# Designing a nanobody against a Bacteroidales HTH domain-containing protein

The target is an HTH domain-containing protein from a Bacteroidales bacterium: MPGLKYINRLSQLDRLIKFQCTGTSKDLASKLGISERQLFYYLSDLRELGADIRFNLFKKTYEYVKDYELHFF

The starting nanobody, numbered sequentially along its chain, is: QVQLVESGGGLVQAGDSLRLSCAASGRTPDFDAMGWFRQAPGKERERVASIDLGDGSTDYADSVKGRFTISRDNAKRTLYLQMNTLKPEDTAVYYCAAADLNYGTYWGQGTQVTVSS

Co-folded model of the target and the binder:
């Protein structure tokens, strides 16, 4: 089972994506205090949870393609 | 403890302008991001505009680019959405939202904007 730190990181990521305030993968990893490799694992996990996430090259941000609600219960 | 309160909604004609305001009350930390979201009947909530409070950069949904402007009054700690050239498809409940990376996302109760043709 994922630990509390993992859940908190995933929630932080969700918040930034929802507001489209992530920046590039490097910027986002820096905001979360993790490596880019760790970030890609979190992004992969969000996609596995049903999120449709893309990187918008013009806006330089990750975004949900359609509305998504992160739930842990 | 943090509450976001929207105001400025109403019924207007197509082509009109409105300015929405969002005031934060209570103990307000420095937020990481703020934004406006909207939900029309039978549709999913969508982001309208947002501002990164770290670097001040703004972003808009394609449907409102060039018509809407998000801004912040630092002295009043108030977020605004200037909505120009309103269209019937802009009809929705508009929500102010703020994200604190560590404490979560705060949402207002919403303000109705209705644009008649």
């Amino acid at each position: 089972m994922p630990g509390l730190k993992y859940i908190n990181r995933l929630s932080q990521l969700d918040r930034l994506i929802k507001f489209q305030c992530t920046g590039t993968s490097k910027d986002l990893a820096s905001k979360l205090g993790i490596s880019e490799r760790q970030l890609f694992y979190y992004l992969s996990d969000l996609r596995e949870l049903g999120a449709d996430i893309r990187f918008n090259l013009f806006k330089k941000t990750y975004e949900y393609v359609k509305d998504y609600e992160l739930h842990f219960f | 403890q943090v509450q976001l309160v929207e105001s400025g909604g109403g019924l207007v004609q197509a082509g009109d302008s409105l300015r929405l305001s969002c005031a934060a009350s209570g103990r307000t930390p420095d937020f990481d991001a703020m934004g406006w979201f909207r939900q029309a009947p039978g549709k999913e909530r969508e982001r309208v505009a947002s501002i990164d409070l770290g670097d001040g950069s703004t972003d808009y949904a394609d449907s409102v680019k060039g018509r809407f402007t998000i801004s912040r009054d630092n002295a009043k700690r108030t977020l605004y959405l200037q909505m120009n050239t309103l269209k019937p498809e802009d009809t929705a409940v508009y929500y102010c939202a703020a994200a604190d990376l560590n404490y979560g996302t705060y949402w207002g109760q919403g303000t109705q904007v209705t644009v008649s043709s």

All structures and binding effects described here are inferred by computation, not observed in experiments.

1. What does S50F+D59R do to the starting design, the first baseline? It is expected to hurt. Binder Ser50 contacts target Phe19 and hydrogen-bonds to its backbone, while binder Asp59 forms a salt bridge with target Lys59. The variant cannot be placed reliably on the target. Trading a hydroxyl for a bulky ring, or putting a positive charge beside lysine, could be responsible.

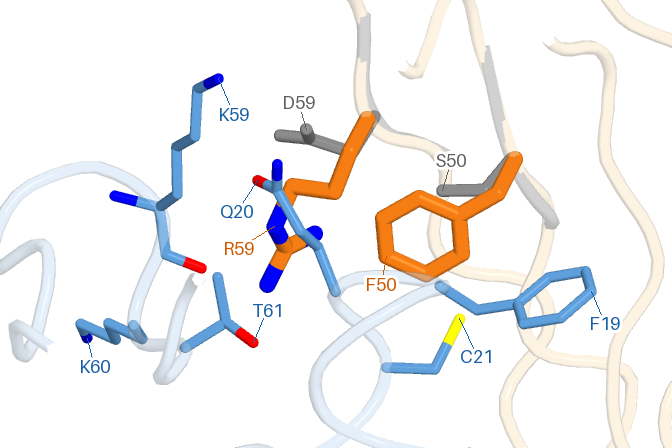
S50F+D59R is overlaid on the earlier pose near target Phe19, Gln20 and Lys59, with old side chains gray, new ones orange and target residues blue. Each close-up shows one of several predicted models, with close polar atoms joined by dashes; the description keeps to bonds found in a majority of the models.

2. How does A97L+D100L fare? It is inferior by the score. In the binder's CDR3 loop, Ala97 rests against target Phe19 and Asp100 grazes target Arg15. No dependable binding geometry emerges with the leucines. Position 97 may lack room for a larger side chain, though either replacement could be the cause.

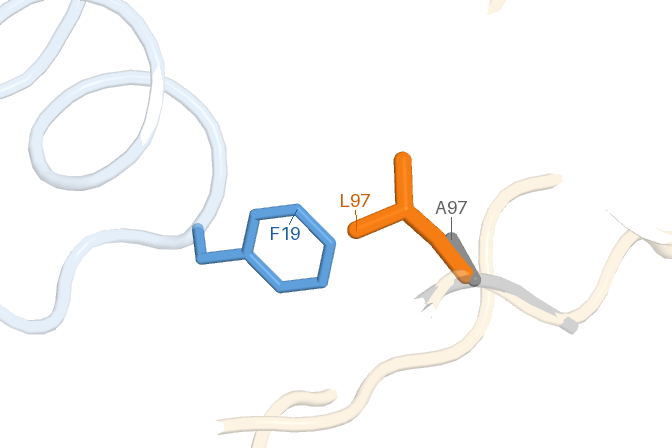
A97L is superimposed on the earlier pose beside target Phe19.

3. What about G104W alone? This design is expected to be a weaker binder. The nanobody's Gly104 only brushes target Arg15, and with tryptophan the arrangement of the complex becomes uncertain. The loop may need glycine's small size or backbone freedom here.

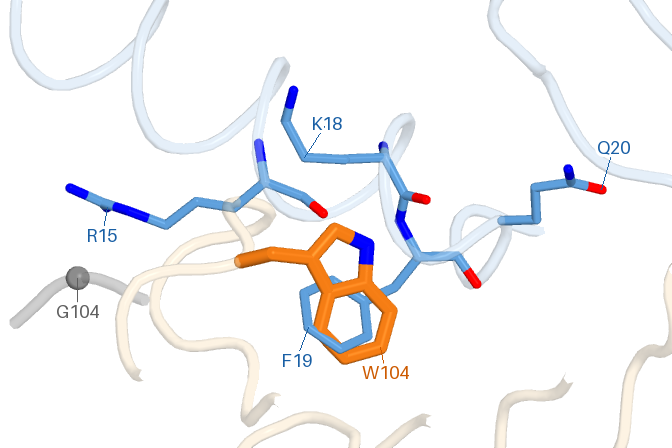
G104W is laid onto the earlier pose near target Arg15, Lys18 and Phe19.

4. What follows from A99M? It is expected to help, and becomes the baseline. Binder Ala99 reaches only target Phe19, whereas methionine also reaches target Arg15 and Leu16. Its long, flexible, nonpolar side chain probably fills space along this helix, outweighing the contacts that binder Ala33 and Asp52 lose with target Cys21.

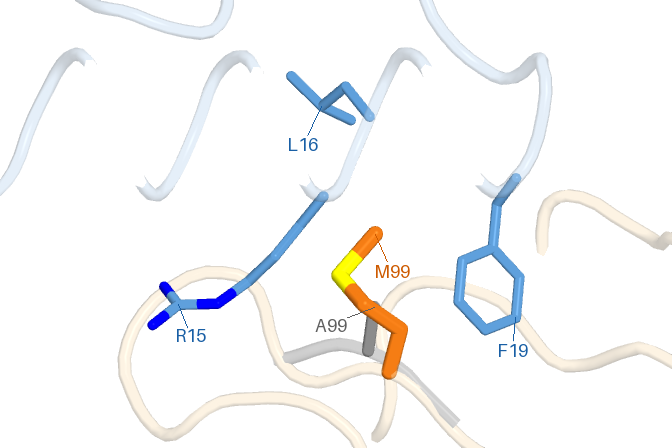
A99M is shown with target Arg15, Leu16 and Phe19.

5. How does D32Y+T105I compare? It is superior by the score, and both replacements are kept. Binder Asp32 has no lasting contact, but tyrosine lies against target Leu16, Cys21 and Lys31 and hydrogen-bonds to that lysine. Isoleucine keeps binder Thr105's contact with target Phe19 and adds Arg15 and Lys18, whose long carbon stems can suit a nonpolar neighbour. Either gain may offset the losses, which include binder Asp52's salt bridge to target Lys31.

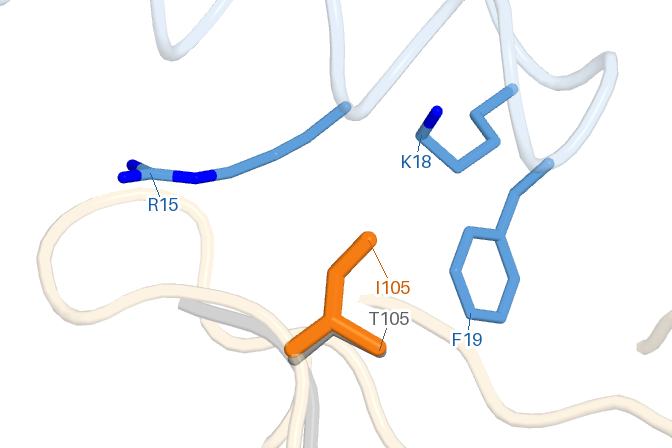
T105I appears alongside target Arg15, Lys18 and Phe19.

6. What happens with Y32E+A98T? The pair is expected to hurt. Glutamate gives up the tyrosine's contacts with target Leu16, Cys21 and Lys31, although binder Asp52 regains its salt bridge. Binder position 98 hardly meets target Phe19 with either side chain, so the missing ring is the likelier explanation.

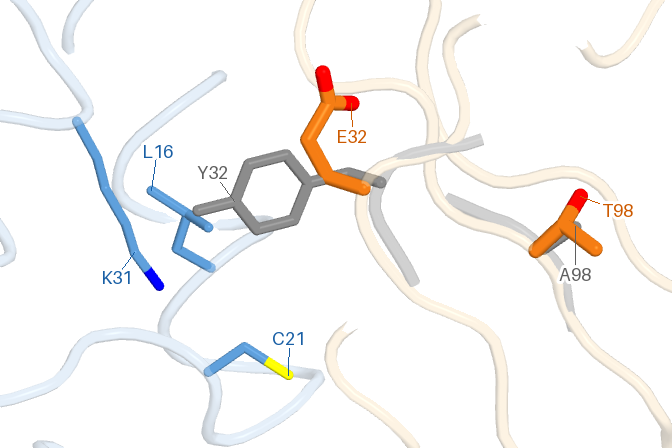
Y32E+A98T is drawn with target Leu16, Cys21 and Lys31.

7. Where does D59G+Y103G lead? It gives what is expected to be a much weaker binder, with no trustworthy placement. The nanobody loses Asp59, which pairs with target Lys59, and Tyr103, which skims target Arg15. Two new glycines may loosen the binder's backbone, but their effects cannot be separated here.

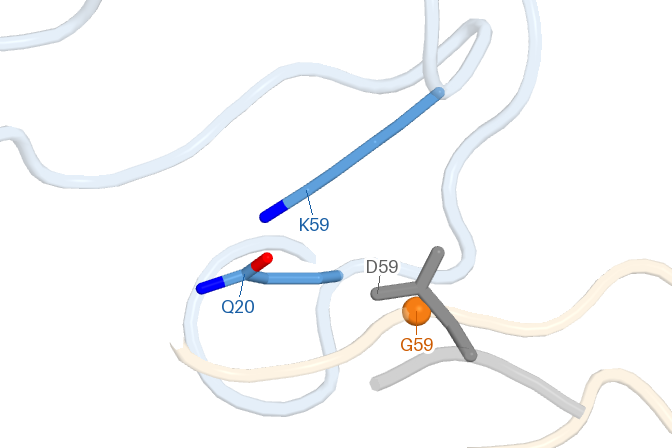
D59G is shown near target Gln20 and Lys59.

8. What is the effect of N102T+Y103V? The design is about level by the score, so the baseline stays. Binder position 102 exchanges a hydrogen bond to target Gln12 for a backbone hydrogen bond to target Arg15, plausibly an even trade. Valine at binder position 103 remains as marginal to that arginine as tyrosine.

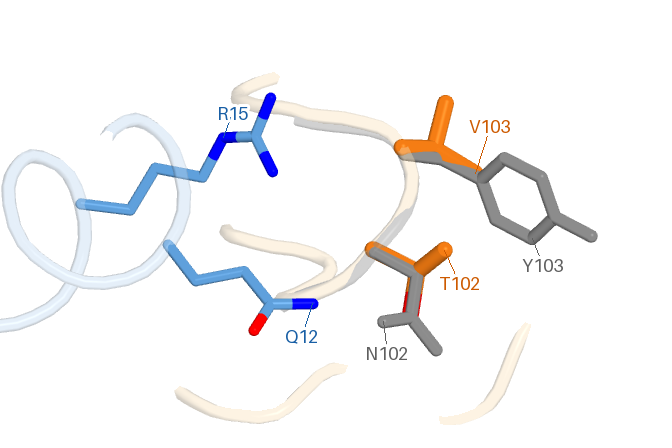
N102T+Y103V appears with target Gln12 and Arg15.

9. How does M99A+I105Y turn out? It is far inferior by the score. Binder Met99 and Ile105 together cover target Arg15, Leu16, Lys18 and Phe19, and the variant finds no convincing fit. Alanine undoes the earlier gain at position 99, while tyrosine may be too large for position 105.

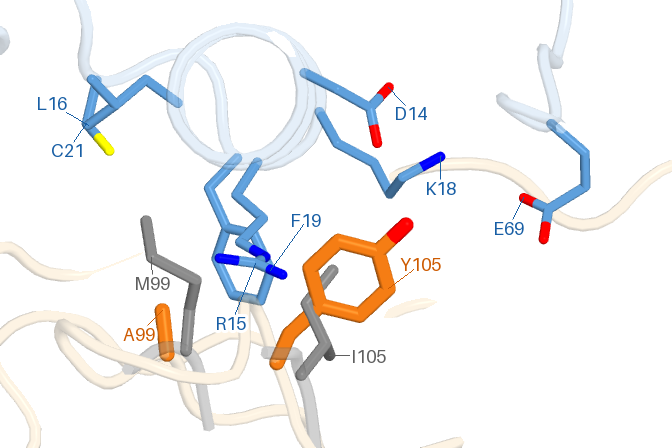
M99A+I105Y is overlaid on the earlier pose by target Arg15, Leu16, Lys18 and Phe19.

10. What comes of Y32D+A98P? It is expected to hurt greatly, and the binding orientation is unresolved. Aspartate removes the ring that meets target Leu16, Cys21 and Lys31. Binder Ala98 scarcely reaches target Phe19, but proline restricts the backbone and could displace its neighbours, Ala97 and Met99.

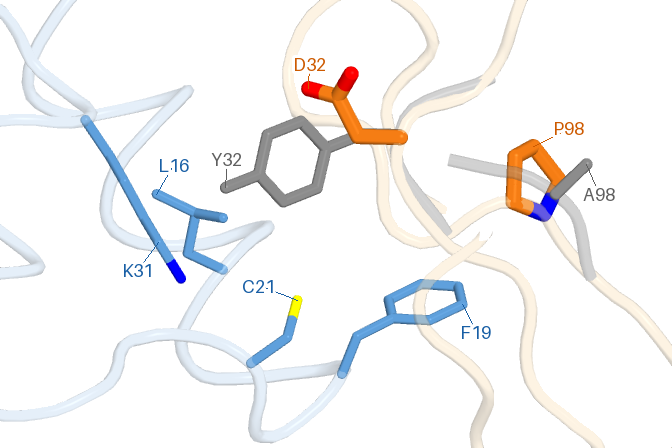
Y32D+A98P is set on the earlier pose with target Leu16, Phe19, Cys21 and Lys31.

11. And G35L+G104R? This is expected to be a far weaker binder, and it cannot be positioned with confidence. Binder Gly35 and Gly104 make only glancing contact with target Phe19 and Arg15, respectively. Larger side chains may crowd these spots, and the new arginine could also repel the target's.

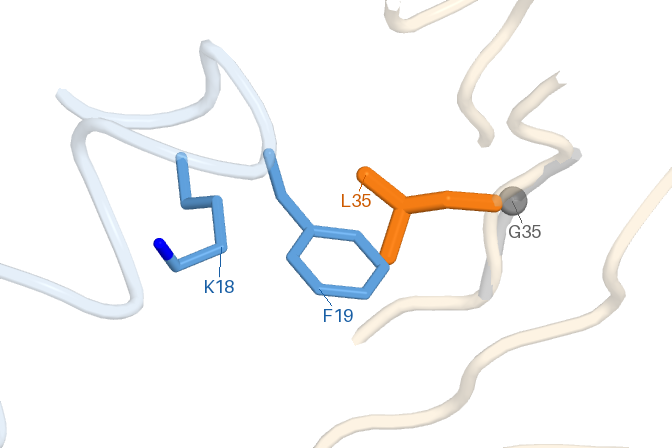
G35L is superimposed on the earlier pose next to target Lys18 and Phe19.

12. Where does Y32Q+L101I stand? By the score, it is greatly inferior. Isoleucine preserves binder Leu101's contacts with target Gln12 and Leu16 and its backbone hydrogen bond to target Arg15. Glutamine keeps none of binder Tyr32's steady contacts. That again points to the tyrosine, though a cost from isoleucine's different branching cannot be excluded.

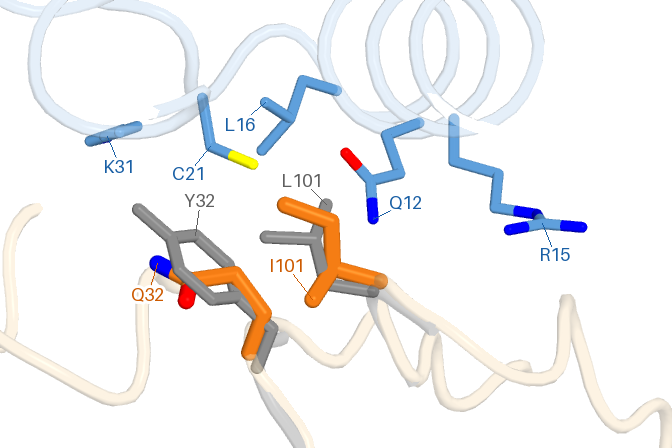
Y32Q+L101I is shown among target Gln12, Arg15, Leu16, Cys21 and Lys31.

13. What does F31L+Y103T bring? The design is expected to be a stronger binder and becomes the baseline. Binder position 31 has no persistent target contact before or after, and position 103 still only grazes target Arg15. The contacts do not explain this gain.

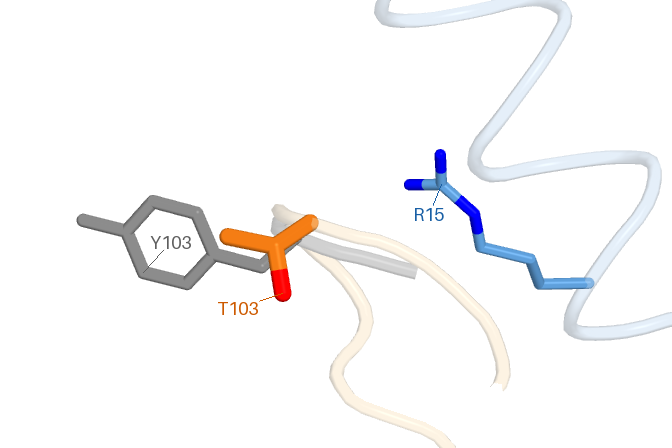
Y103T is drawn beside target Arg15.

14. How does A98M+M99Y+I105L perform? It is expected to hurt badly, leaving no reliable model of the complex. The binder's Met99 and Ile105 both press on target Arg15 and Phe19, while its Ala98 is peripheral. A rigid ring at 99, altered branching at 105 or extra bulk at 98 could each spoil the fit.

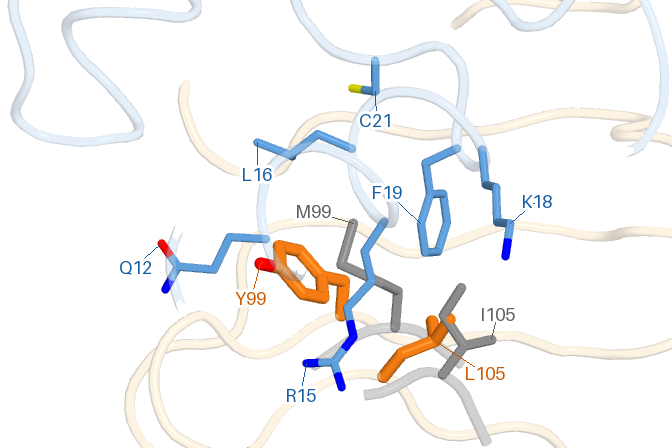
M99Y+I105L appears with target Arg15, Leu16, Lys18 and Phe19.

15. What does G56D do? It is expected to make little difference, and is not kept. Neither glycine nor aspartate at this position in the binder's CDR2 engages the target steadily, which probably explains the tolerance.

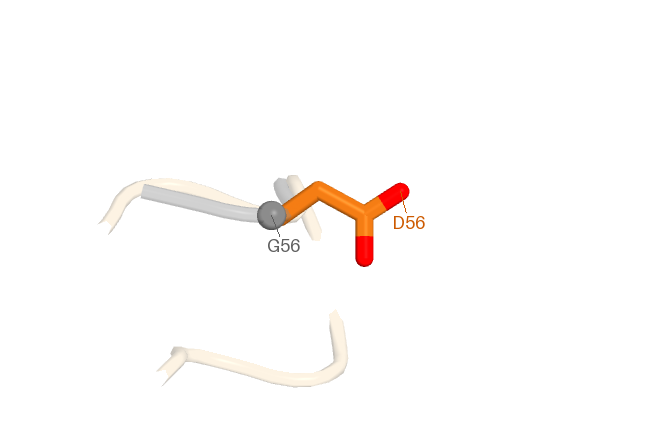
G56D is shown with no target residue close enough to draw.

16. What results from Y32E+D100S+N102Y? The design is inferior by the score. Binder Glu32 and Asp52 both form salt bridges with target Lys31, but Tyr32's contacts with target Leu16 and Cys21 disappear. Binder Tyr102 touches target Gln12 without asparagine's hydrogen bond, and position 100 stays peripheral. The new charge pairs apparently fail to repay these losses.

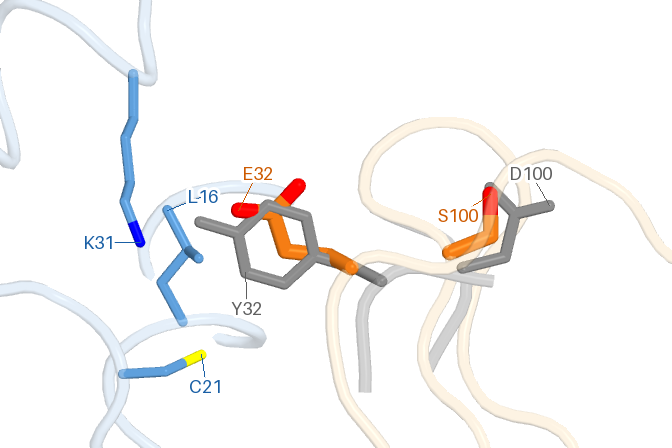
Y32E+D100S is pictured with target Leu16, Cys21 and Lys31.

17. How does P29S+D52N+D59G fare? It is expected to help, and becomes the baseline. Binder positions 29 and 52 lack steady contacts before and after, and Gly59 gives up the salt bridge to target Lys59. Binder Tyr32 and Tyr60 also lose hydrogen bonds, and binder Arg47 leaves target Phe19. These losses do not explain the gain, but they show that D59G, also present in design 7, is tolerable in this setting.

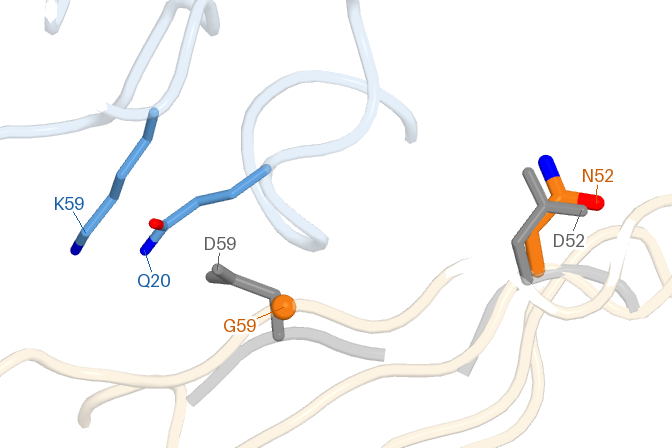
D52N+D59G is shown near target Gln20 and Lys59.

Design 17 is the best overall and is expected to be a much stronger binder than the start. It carries P29S+F31L+D32Y+D52N+D59G+A99M+Y103T+T105I, and its interface is predicted with confidence.

Its sequence is: QVQLVESGGGLVQAGDSLRLSCAASGRTSDLYAMGWFRQAPGKERERVASINLGDGSTGYADSVKGRFTISRDNAKRTLYLQMNTLKPEDTAVYYCAAMDLNTGIYWGQGTQVTVSS

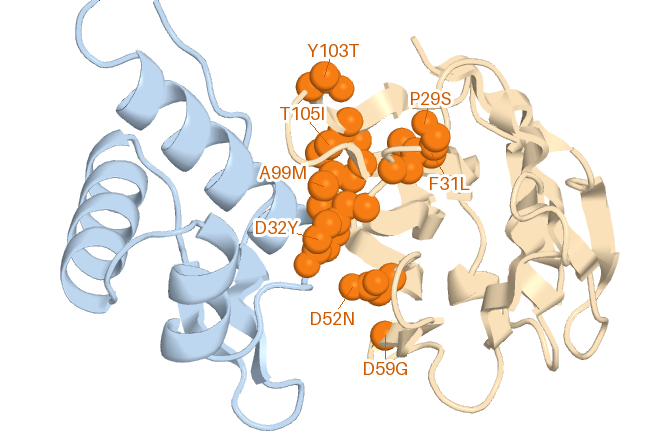
The whole final complex shows the target in pale blue and the binder in pale orange, with side chains that differ from the start as orange spheres.

What does this target want from a binder? The predictions favor nonpolar coverage of target Phe19 and its helical neighbours Arg15, Leu16 and Lys18. On the binder, that means flexible methionine at 99, the only gain isolated by a single replacement, alongside Ile105, Phe37 and the small Ala33 and Ala97. They also favor tyrosine at binder position 32, against target Leu16 and Cys21. Every design that removes it fares worse, though each carries other replacements too.

Around this core, binder Leu101 contacts target Gln12 and Leu16, and binder Asn102, Arg47 and Ser50 hydrogen-bond to target Gln12, Gln20 and the Phe19 backbone, respectively. Binder Glu44 and Arg45 engage target Asp67, whereas the salt bridge to target Lys59 appears dispensable.

The predictions argue against bulk at binder Gly104 and, less certainly because the replacements come in groups, at binder positions 35, 50, 97 and 98. They also disfavor designs that put tyrosine at 99 or 105, or that exchange the ring at 32 for an acid or amide, even when a salt bridge comes in return.